# Antibody Fv variants against a DsrE/DsrF-like protein

The starting design was an antibody Fv of 225 residues, modelled against a mostly helical surface of a DsrE/DsrF-like family protein from Eubacteriales. Every structure and binding outcome described here was computed, and none rests on an experimental measurement.

Target sequence: MKVILHVNEKDRWDMAIGNIHNLLKLDPELIIEMLVHGEAIVNLEEKVSKSLGIYDDLEELSKKGVKFAACNNTMQKMKIDKNEMCDFVTVVPAGVMELIKKQNEGYSYVKP

Starting design: VH: QITLKESGPTLVKPTQTLTLTCTFSGFSEDPDYMIFSWIRQPPGKALEWLASILGLDIDSYNPSLKSRLTVTKDTSKNQVVLTMTNMDPVDTATYYCARLYRRALDYWGQGTLVTVSS VL: DIQMTQSPSSLSTSVGDRVTITCRASQDIFISLAWYQQKPGKAPKLLIYDATKLQSGVASRFSGSGSGTDFTFTISSLQPEDVATYFCQQWFGNLITFGQGTKLEIK

Residues are numbered sequentially along each chain, not by an antibody convention.

Much of the Fv gathered around the target stretch from K47 to G53. Heavy Y33 lay against target K47 and V48 and made a backbone hydrogen bond to S51. Heavy I35 and light W91 met target L52, heavy Y101 rested on target S51, and heavy R102 on target G53. Nearby, heavy I58 touched target V42.

A more polar patch lay near the target's N-terminus. Heavy D59 made a backbone hydrogen bond to target K10, and light N94 hydrogen-bonded to target D11. Target D14 formed a salt bridge with heavy R103 and a backbone hydrogen bond with light G93. Light F92 covered target D14 and M15, and light F30 reached target H21.

Each trial was made on, and compared with, the best design up to that point, called the parent.

## Trial 1: heavy Y33->D/Y101->S

There was reason to expect that heavy Y33->D/Y101->S made binding far weaker. The tyrosines had lain against target K47, V48 and S51, and without them the Fv could not be placed reliably. Small polar side chains presumably could not stand in for the broad rings, although neither replacement was tested alone. The starting design remained the parent.

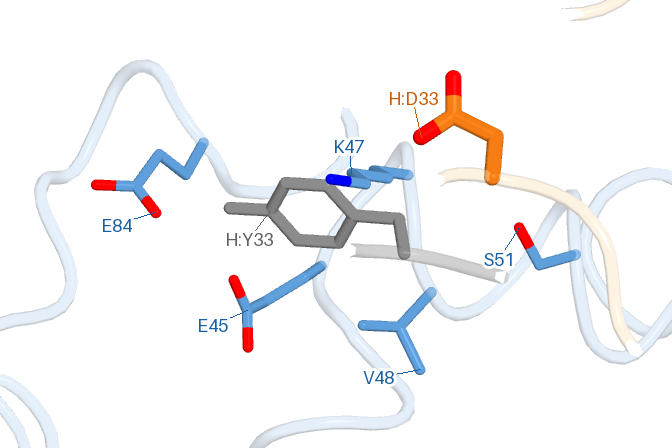
Heavy Y33->D near target K47, V48 and S51, with the old side chain in gray, the new one in orange and target residues in blue. The close-ups each come from a single predicted structure, whose polar contacts are dashed; the text follows the consensus of the predictions, so the two can differ.

## Trial 2: heavy R102->S

With heavy R102->S, the binder was expected to bind about as tightly as before. In CDR-H3, the arginine had leaned on target G53, whereas the serine formed a main-chain hydrogen bond with the backbone of target S51. One interaction may have offset the other. The replacement was not kept.

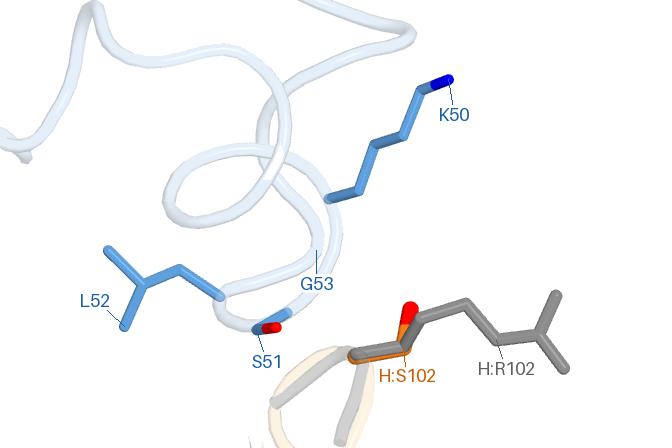
Heavy R102->S beside target K50, S51, L52 and G53.

## Trial 3: heavy G55->Y

With heavy G55->Y in place, the modelled binder plausibly bound far better. The CDR-H2 glycine had made no lasting contact, but the tyrosine settled against target V42 and E45 and hydrogen-bonded to E45. A ring with a polar tip seems well suited to a site where a valine lies beside a carboxylate. Heavy I58 also gained contact with target E39, while light F30 left target H21. This variant became the parent.

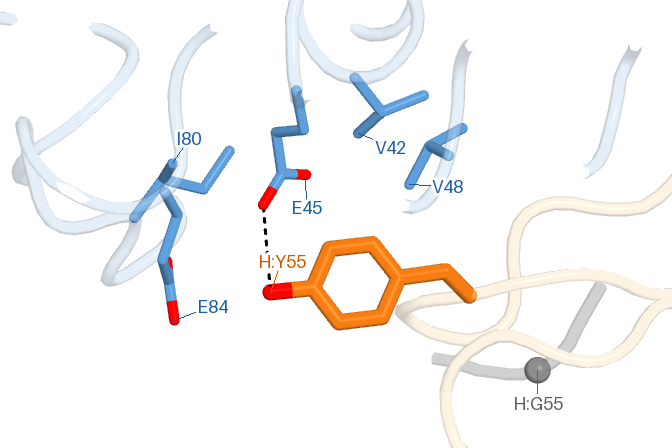
Heavy G55->Y among target V42, E45, V48, I80 and E84.

## Trial 4: heavy L56->F

Per the model, heavy L56->F probably lowered affinity sharply. The leucine had nestled against target M78 and I80, while the phenylalanine found no steady partner. The Fv shifted: heavy I58 lost target E39 and V42, and heavy D59 lost its bond to target K10, though light F30 regained target H21. The larger, flat ring may not have fitted where the branched side chain had. The parent was retained.

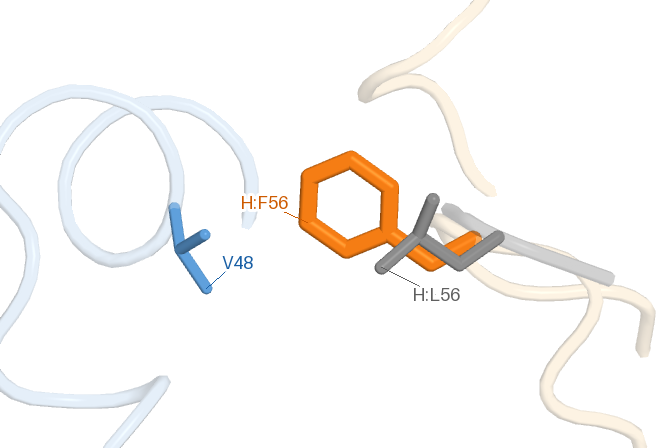
Heavy L56->F near target V48, with the old binder laid onto the new pose.

## Trial 5: heavy Y33->H

The likely effect of heavy Y33->H was weaker predicted binding. Histidine preserved this CDR-H1 position's contacts with target K47 and V48 and its backbone hydrogen bond to S51, so the contacts did not explain the decline. A smaller, more polar ring may simply have covered that surface less well. Tyrosine stayed.

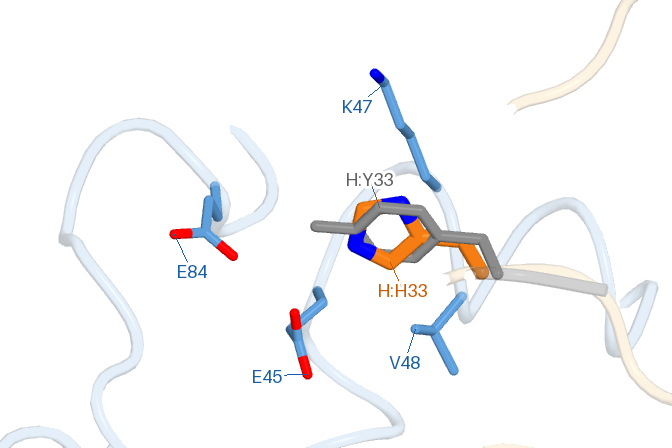
Heavy Y33->H beside target E45, K47, V48 and E84.

## Trial 6: light F92->Y

There was reason to expect that light F92->Y made binding neither stronger nor weaker. Either ring at this CDR-L3 position lay on target D14, suggesting that the hydroxyl added little. Heavy L54 picked up target V42 and light N94 came against target K10, without a net benefit. The parent was unchanged.

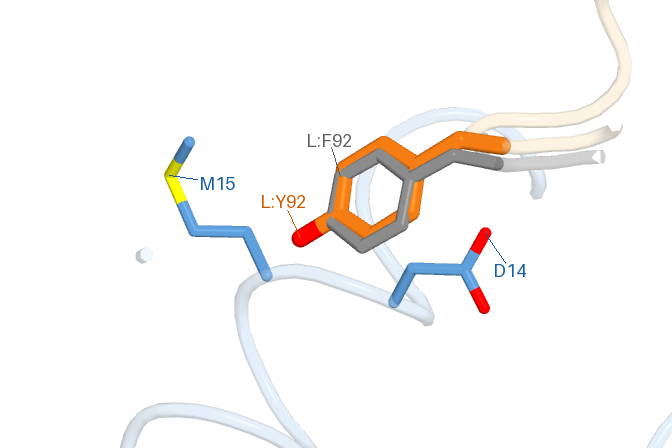
Light F92->Y beside target D14 and M15.

## Trial 7: light G93->N/N94->E

With light G93->N/N94->E, the binder was expected to bind less tightly. Light position 93 traded its backbone hydrogen bond to target D14 for contact with D11 and a bond to that residue's backbone. Light position 94 exchanged hydrogen bonds to target D11 and the K10 backbone for a salt bridge with K10.

The pose also moved. Heavy Y55 reached target L52 and light F30 reached target H21, but heavy Y55 lost its bond to target E45, and heavy I58 left target E39 and V42. Those CDR-H2 losses may have outweighed the new charge pair. Neither replacement could be blamed separately, and both were dropped.

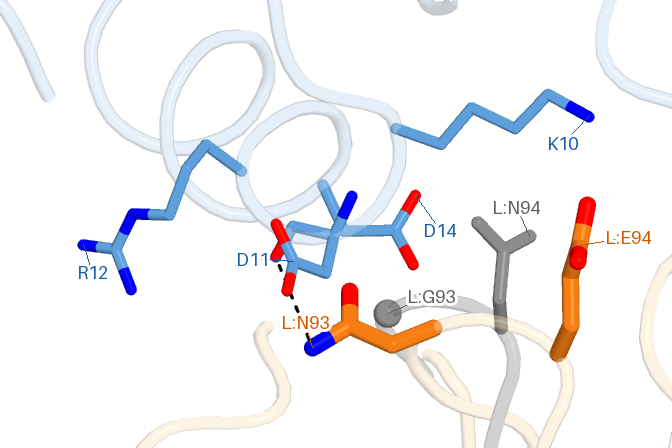
Light G93->N/N94->E near target K10, D11, R12 and D14.

## Trial 8: light W91->F

With light W91->F in place, the computed complex plausibly held together better. The tryptophan had pressed on target L52, whereas the phenylalanine only grazed L52 and D14. Heavy L54 meanwhile gained contact with target V42. The smaller ring may have let the Fv settle more favorably, since its own contacts did not account for the gain. This variant, which also carried heavy Y55, became the parent.

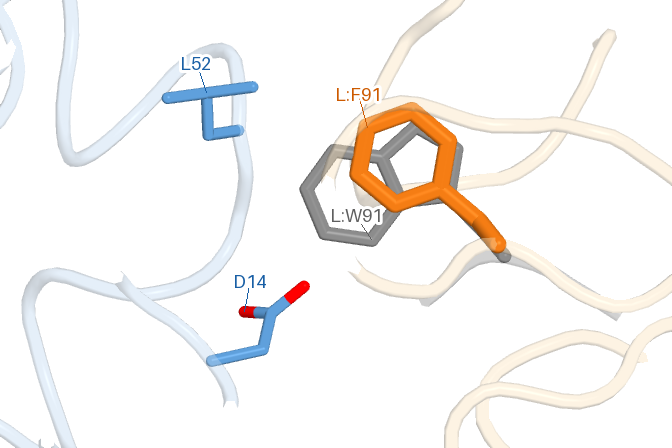
Light W91->F with target D14 and L52.

## Trial 9: heavy R102->S

Per the model, heavy R102->S probably reduced affinity greatly in this parent. Here the arginine had both its contact with target G53 and a backbone-to-backbone hydrogen bond with S51, and the serine merely brushed S51, L52 and G53. Unlike in trial 2, nothing appeared to make up for the loss, so the same replacement had a different cost in a different background. Arginine stayed.

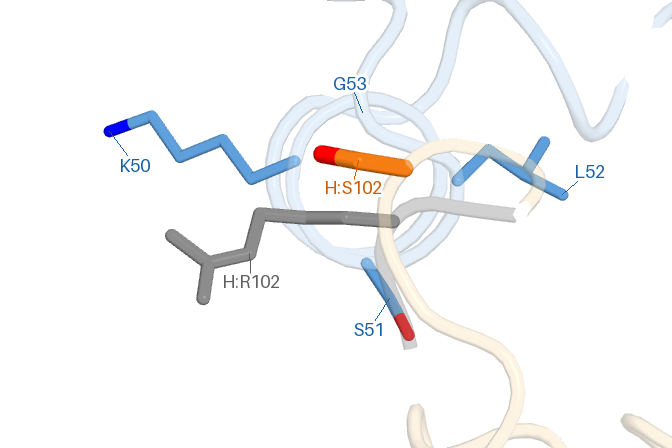
Heavy R102->S alongside the target stretch from K50 to G53.

## Trial 10: heavy L100->Y/Y101->N

The predicted effect of heavy L100->Y/Y101->N was much weaker binding. Heavy L100 had only skimmed target S51, and its tyrosine successor reached target L52. Heavy Y101 had rested on target S51, which the asparagine hardly met. Moving the ring one place along CDR-H3 was apparently a poor exchange, though the two effects could not be separated. Neither replacement was kept.

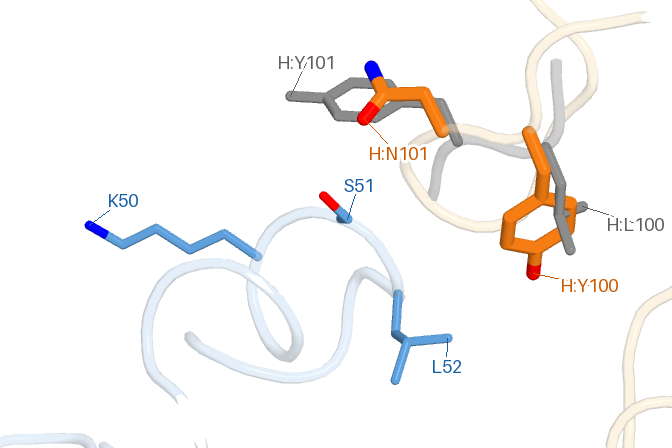
Heavy L100->Y/Y101->N near target K50, S51 and L52.

## Trial 11: light F92->Y

There was reason to expect that light F92->Y, now next to light F91, left binding about the same. Phenylalanine had touched target D14 and M15, and tyrosine held only D14. As in trial 6, the site seemed to accept either ring. The parent was retained.

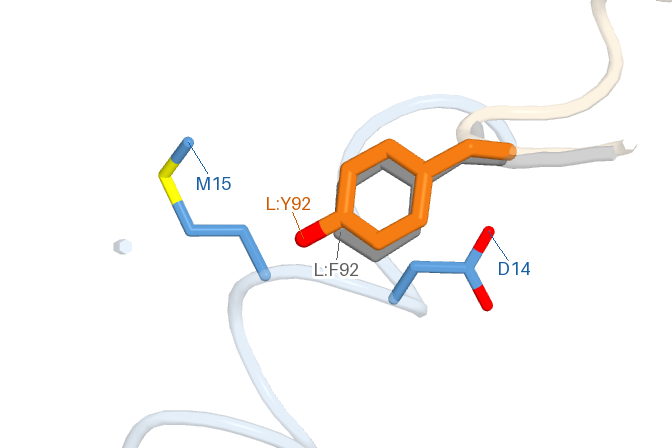
Light F92->Y with target D14 and M15.

## Trial 12: heavy R103->I

With heavy R103->I, the binder was expected to bind far less tightly. In this parent, the arginine only skirted target L52, G53 and I54, and its starting salt bridge with target D14 was not seen. Yet the isoleucine variant had no dependable binding pose. Such light contacts did not explain so large a loss; the arginine's charge or an influence on loop shape may have mattered. It was retained.

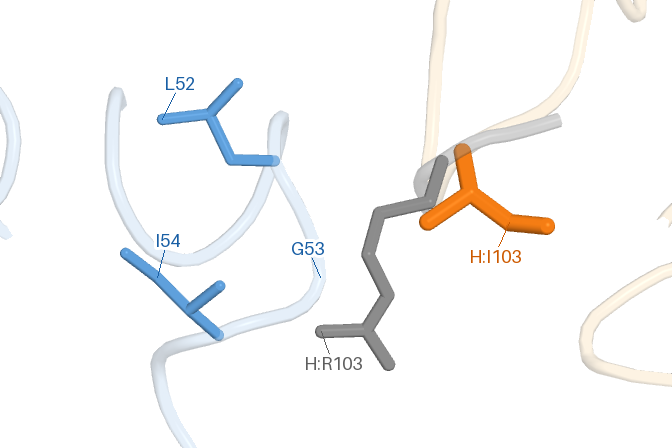
Heavy R103->I near target L52, G53 and I54.

## Trial 13: light F92->R

With light F92->R in place, the modelled binder plausibly bound far worse. The phenylalanine had covered target D14 and M15, but the arginine scarcely reached either and formed no salt bridge with the aspartate. This position appeared to need a flat ring more than a complementary charge. The replacement was dropped.

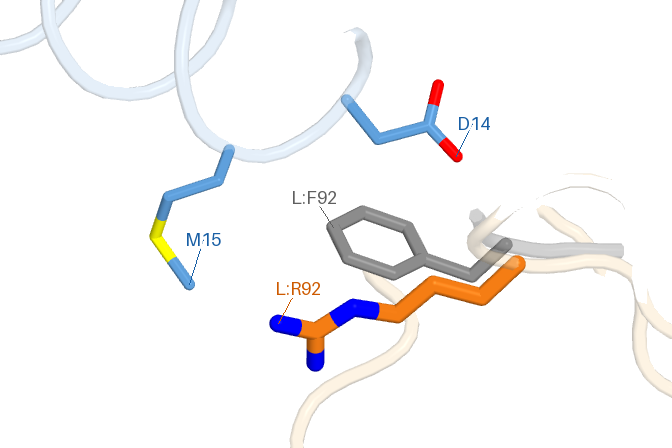
Light F92->R beside target D14 and M15.

## Trial 14: heavy R103->E

Per the model, heavy R103->E probably cut affinity severely. The arginine's glancing contacts with target L52, G53 and I54 gave way to a complex that could not be modelled with confidence. Repulsion from target D14 might have contributed, but uncharged isoleucine had also fared badly, pointing to the loss of arginine itself. The parent stood.

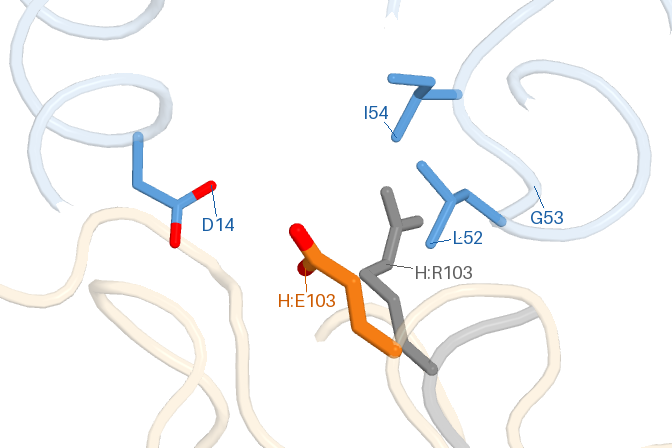
Heavy R103->E near target D14, L52, G53 and I54.

## Trial 15: heavy S60->E

The likely effect of heavy S60->E was a large fall in predicted binding. The serine's hydrogen bond to target K10 became a salt bridge, while light N94 lost its hydrogen bond to target D11. A longer, charged side chain may have disturbed this polar cluster, where the target lysine had an acidic neighbor. Serine stayed.

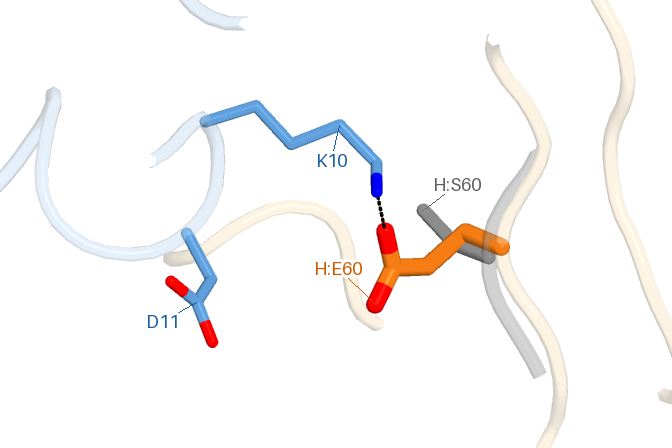
Heavy S60->E beside target K10 and D11.

## Trial 16: heavy L54->Y/light F92->Y

There was reason to expect that heavy L54->Y/light F92->Y made binding much weaker. Heavy position 54 moved from target V42 and V48 to L52. Light Y92 stayed on target D14 and exchanged close contact with M15 for a hydrogen bond to its backbone.

Elsewhere, heavy Y55 gained target V48 and heavy L56 gained target I80. However, heavy I58 left target M78, and the hydrogen bonds from heavy S60 to target K10 and from light N94 to target D11 disappeared. Because light F92->Y alone had been neutral in this parent, suspicion fell on heavy L54->Y, perhaps too bulky for the leucine's place between the valines. Neither was kept.

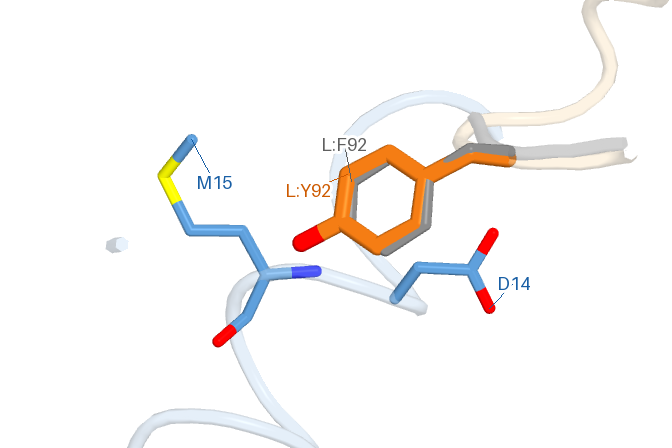
The light F92->Y replacement near target D14 and M15.

## Trial 17: light F92->W/N94->Y

With light F92->W/N94->Y, the binder was expected to bind more tightly. The tryptophan kept a ring on target D14 but gave up M15. Light N94 had hydrogen-bonded to target D11 and the K10 backbone; the tyrosine instead lay across K10, N43 and L52 and hydrogen-bonded to N43. Heavy S60 lost its bond to target K10.

Broader aromatic coverage, linking the two target patches, may have more than repaid the lost polar contacts, although neither replacement could be credited alone. Both were carried into the new parent.

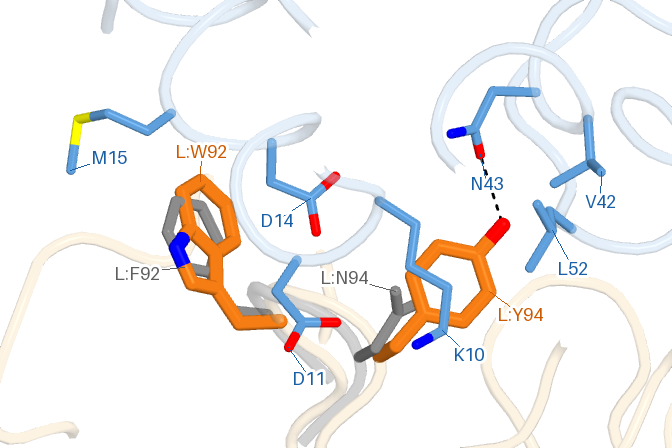
Light F92->W/N94->Y among target K10, D11, D14, M15, N43 and L52.

## Trial 18: heavy D59->H/R103->N

With heavy D59->H/R103->N in place, the binder plausibly bound far worse, according to the prediction. Histidine kept the aspartate's backbone hydrogen bond to target K10. Heavy position 103 stayed at the margin, its faint contacts moving from target L52 and I54 to S51 and L52, and light Y94 no longer lay against target N43. The result agreed with the other heavy R103 replacements, but a cost from the histidine could not be excluded. The parent was retained.

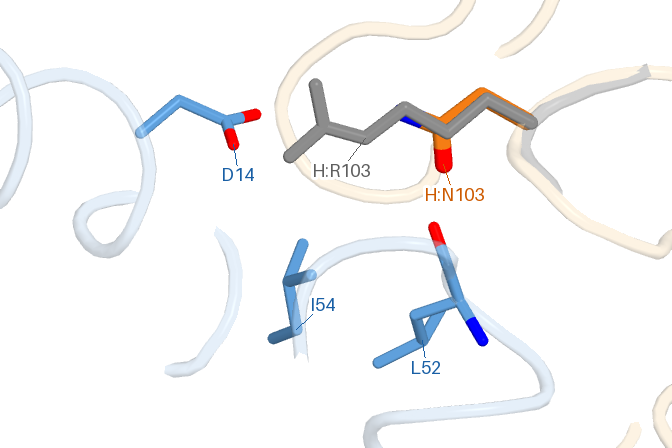
The heavy R103->N replacement near target D14, L52 and I54.

## The final design: heavy G55->Y/light W91->F/F92->W/N94->Y

The variant from trial 17 ranked best overall. It had a confidently modelled interface and was predicted to bind far better than the starting design.

Final design: VH: QITLKESGPTLVKPTQTLTLTCTFSGFSEDPDYMIFSWIRQPPGKALEWLASILYLDIDSYNPSLKSRLTVTKDTSKNQVVLTMTNMDPVDTATYYCARLYRRALDYWGQGTLVTVSS VL: DIQMTQSPSSLSTSVGDRVTITCRASQDIFISLAWYQQKPGKAPKLLIYDATKLQSGVASRFSGSGSGTDFTFTISSLQPEDVATYFCQQFWGYLITFGQGTKLEIK

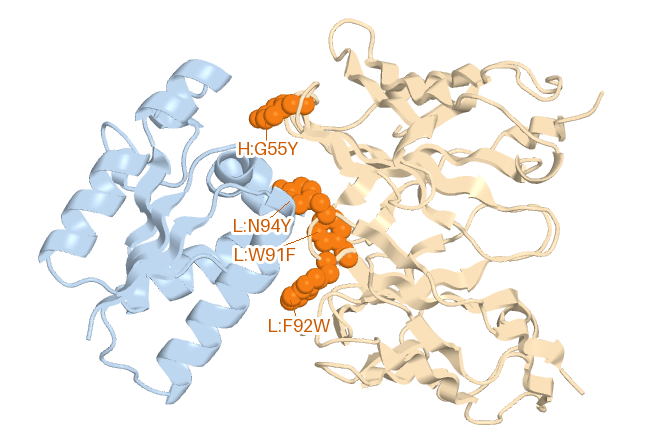
The whole final complex, with the target in pale blue, the binder in pale orange and the side chains that differ from the start as orange spheres.

## What this target wants from a binder

The predictions favored aromatic and aliphatic coverage of the target's helical surface, supported by hydrogen bonds. In CDR-H2, that meant tyrosine at heavy 55 against target V42 and E45, with branched hydrophobic residues around it: heavy L54 on target V42 and V48, heavy L56, and heavy I58 on target K10, E39, V42 and M78. Along target K47 to G53, the best design kept heavy Y33, I35, Y101 and R102. Arginine was also preferred at heavy 103, despite its sparse contacts.

In CDR-L3, the predictions favored phenylalanine over tryptophan at light 91 and an aromatic ring at light 92 over target D14. The best combination paired light W92 with light Y94, which spanned target K10, N43 and L52. Backbone hydrogen bonds from light G93 to target D14 and from heavy D59 to target K10 completed the interface.

The predictions disfavored smaller polar residues in place of heavy Y33 or R102, a ring at heavy 56 and probably at heavy 54, and every tested replacement of heavy R103. Simple charge matching also fared poorly, in variants with glutamate facing target K10 or with arginine at light 92 facing target D14. A replacement predicted to be harmless in one parent was not always harmless in the next.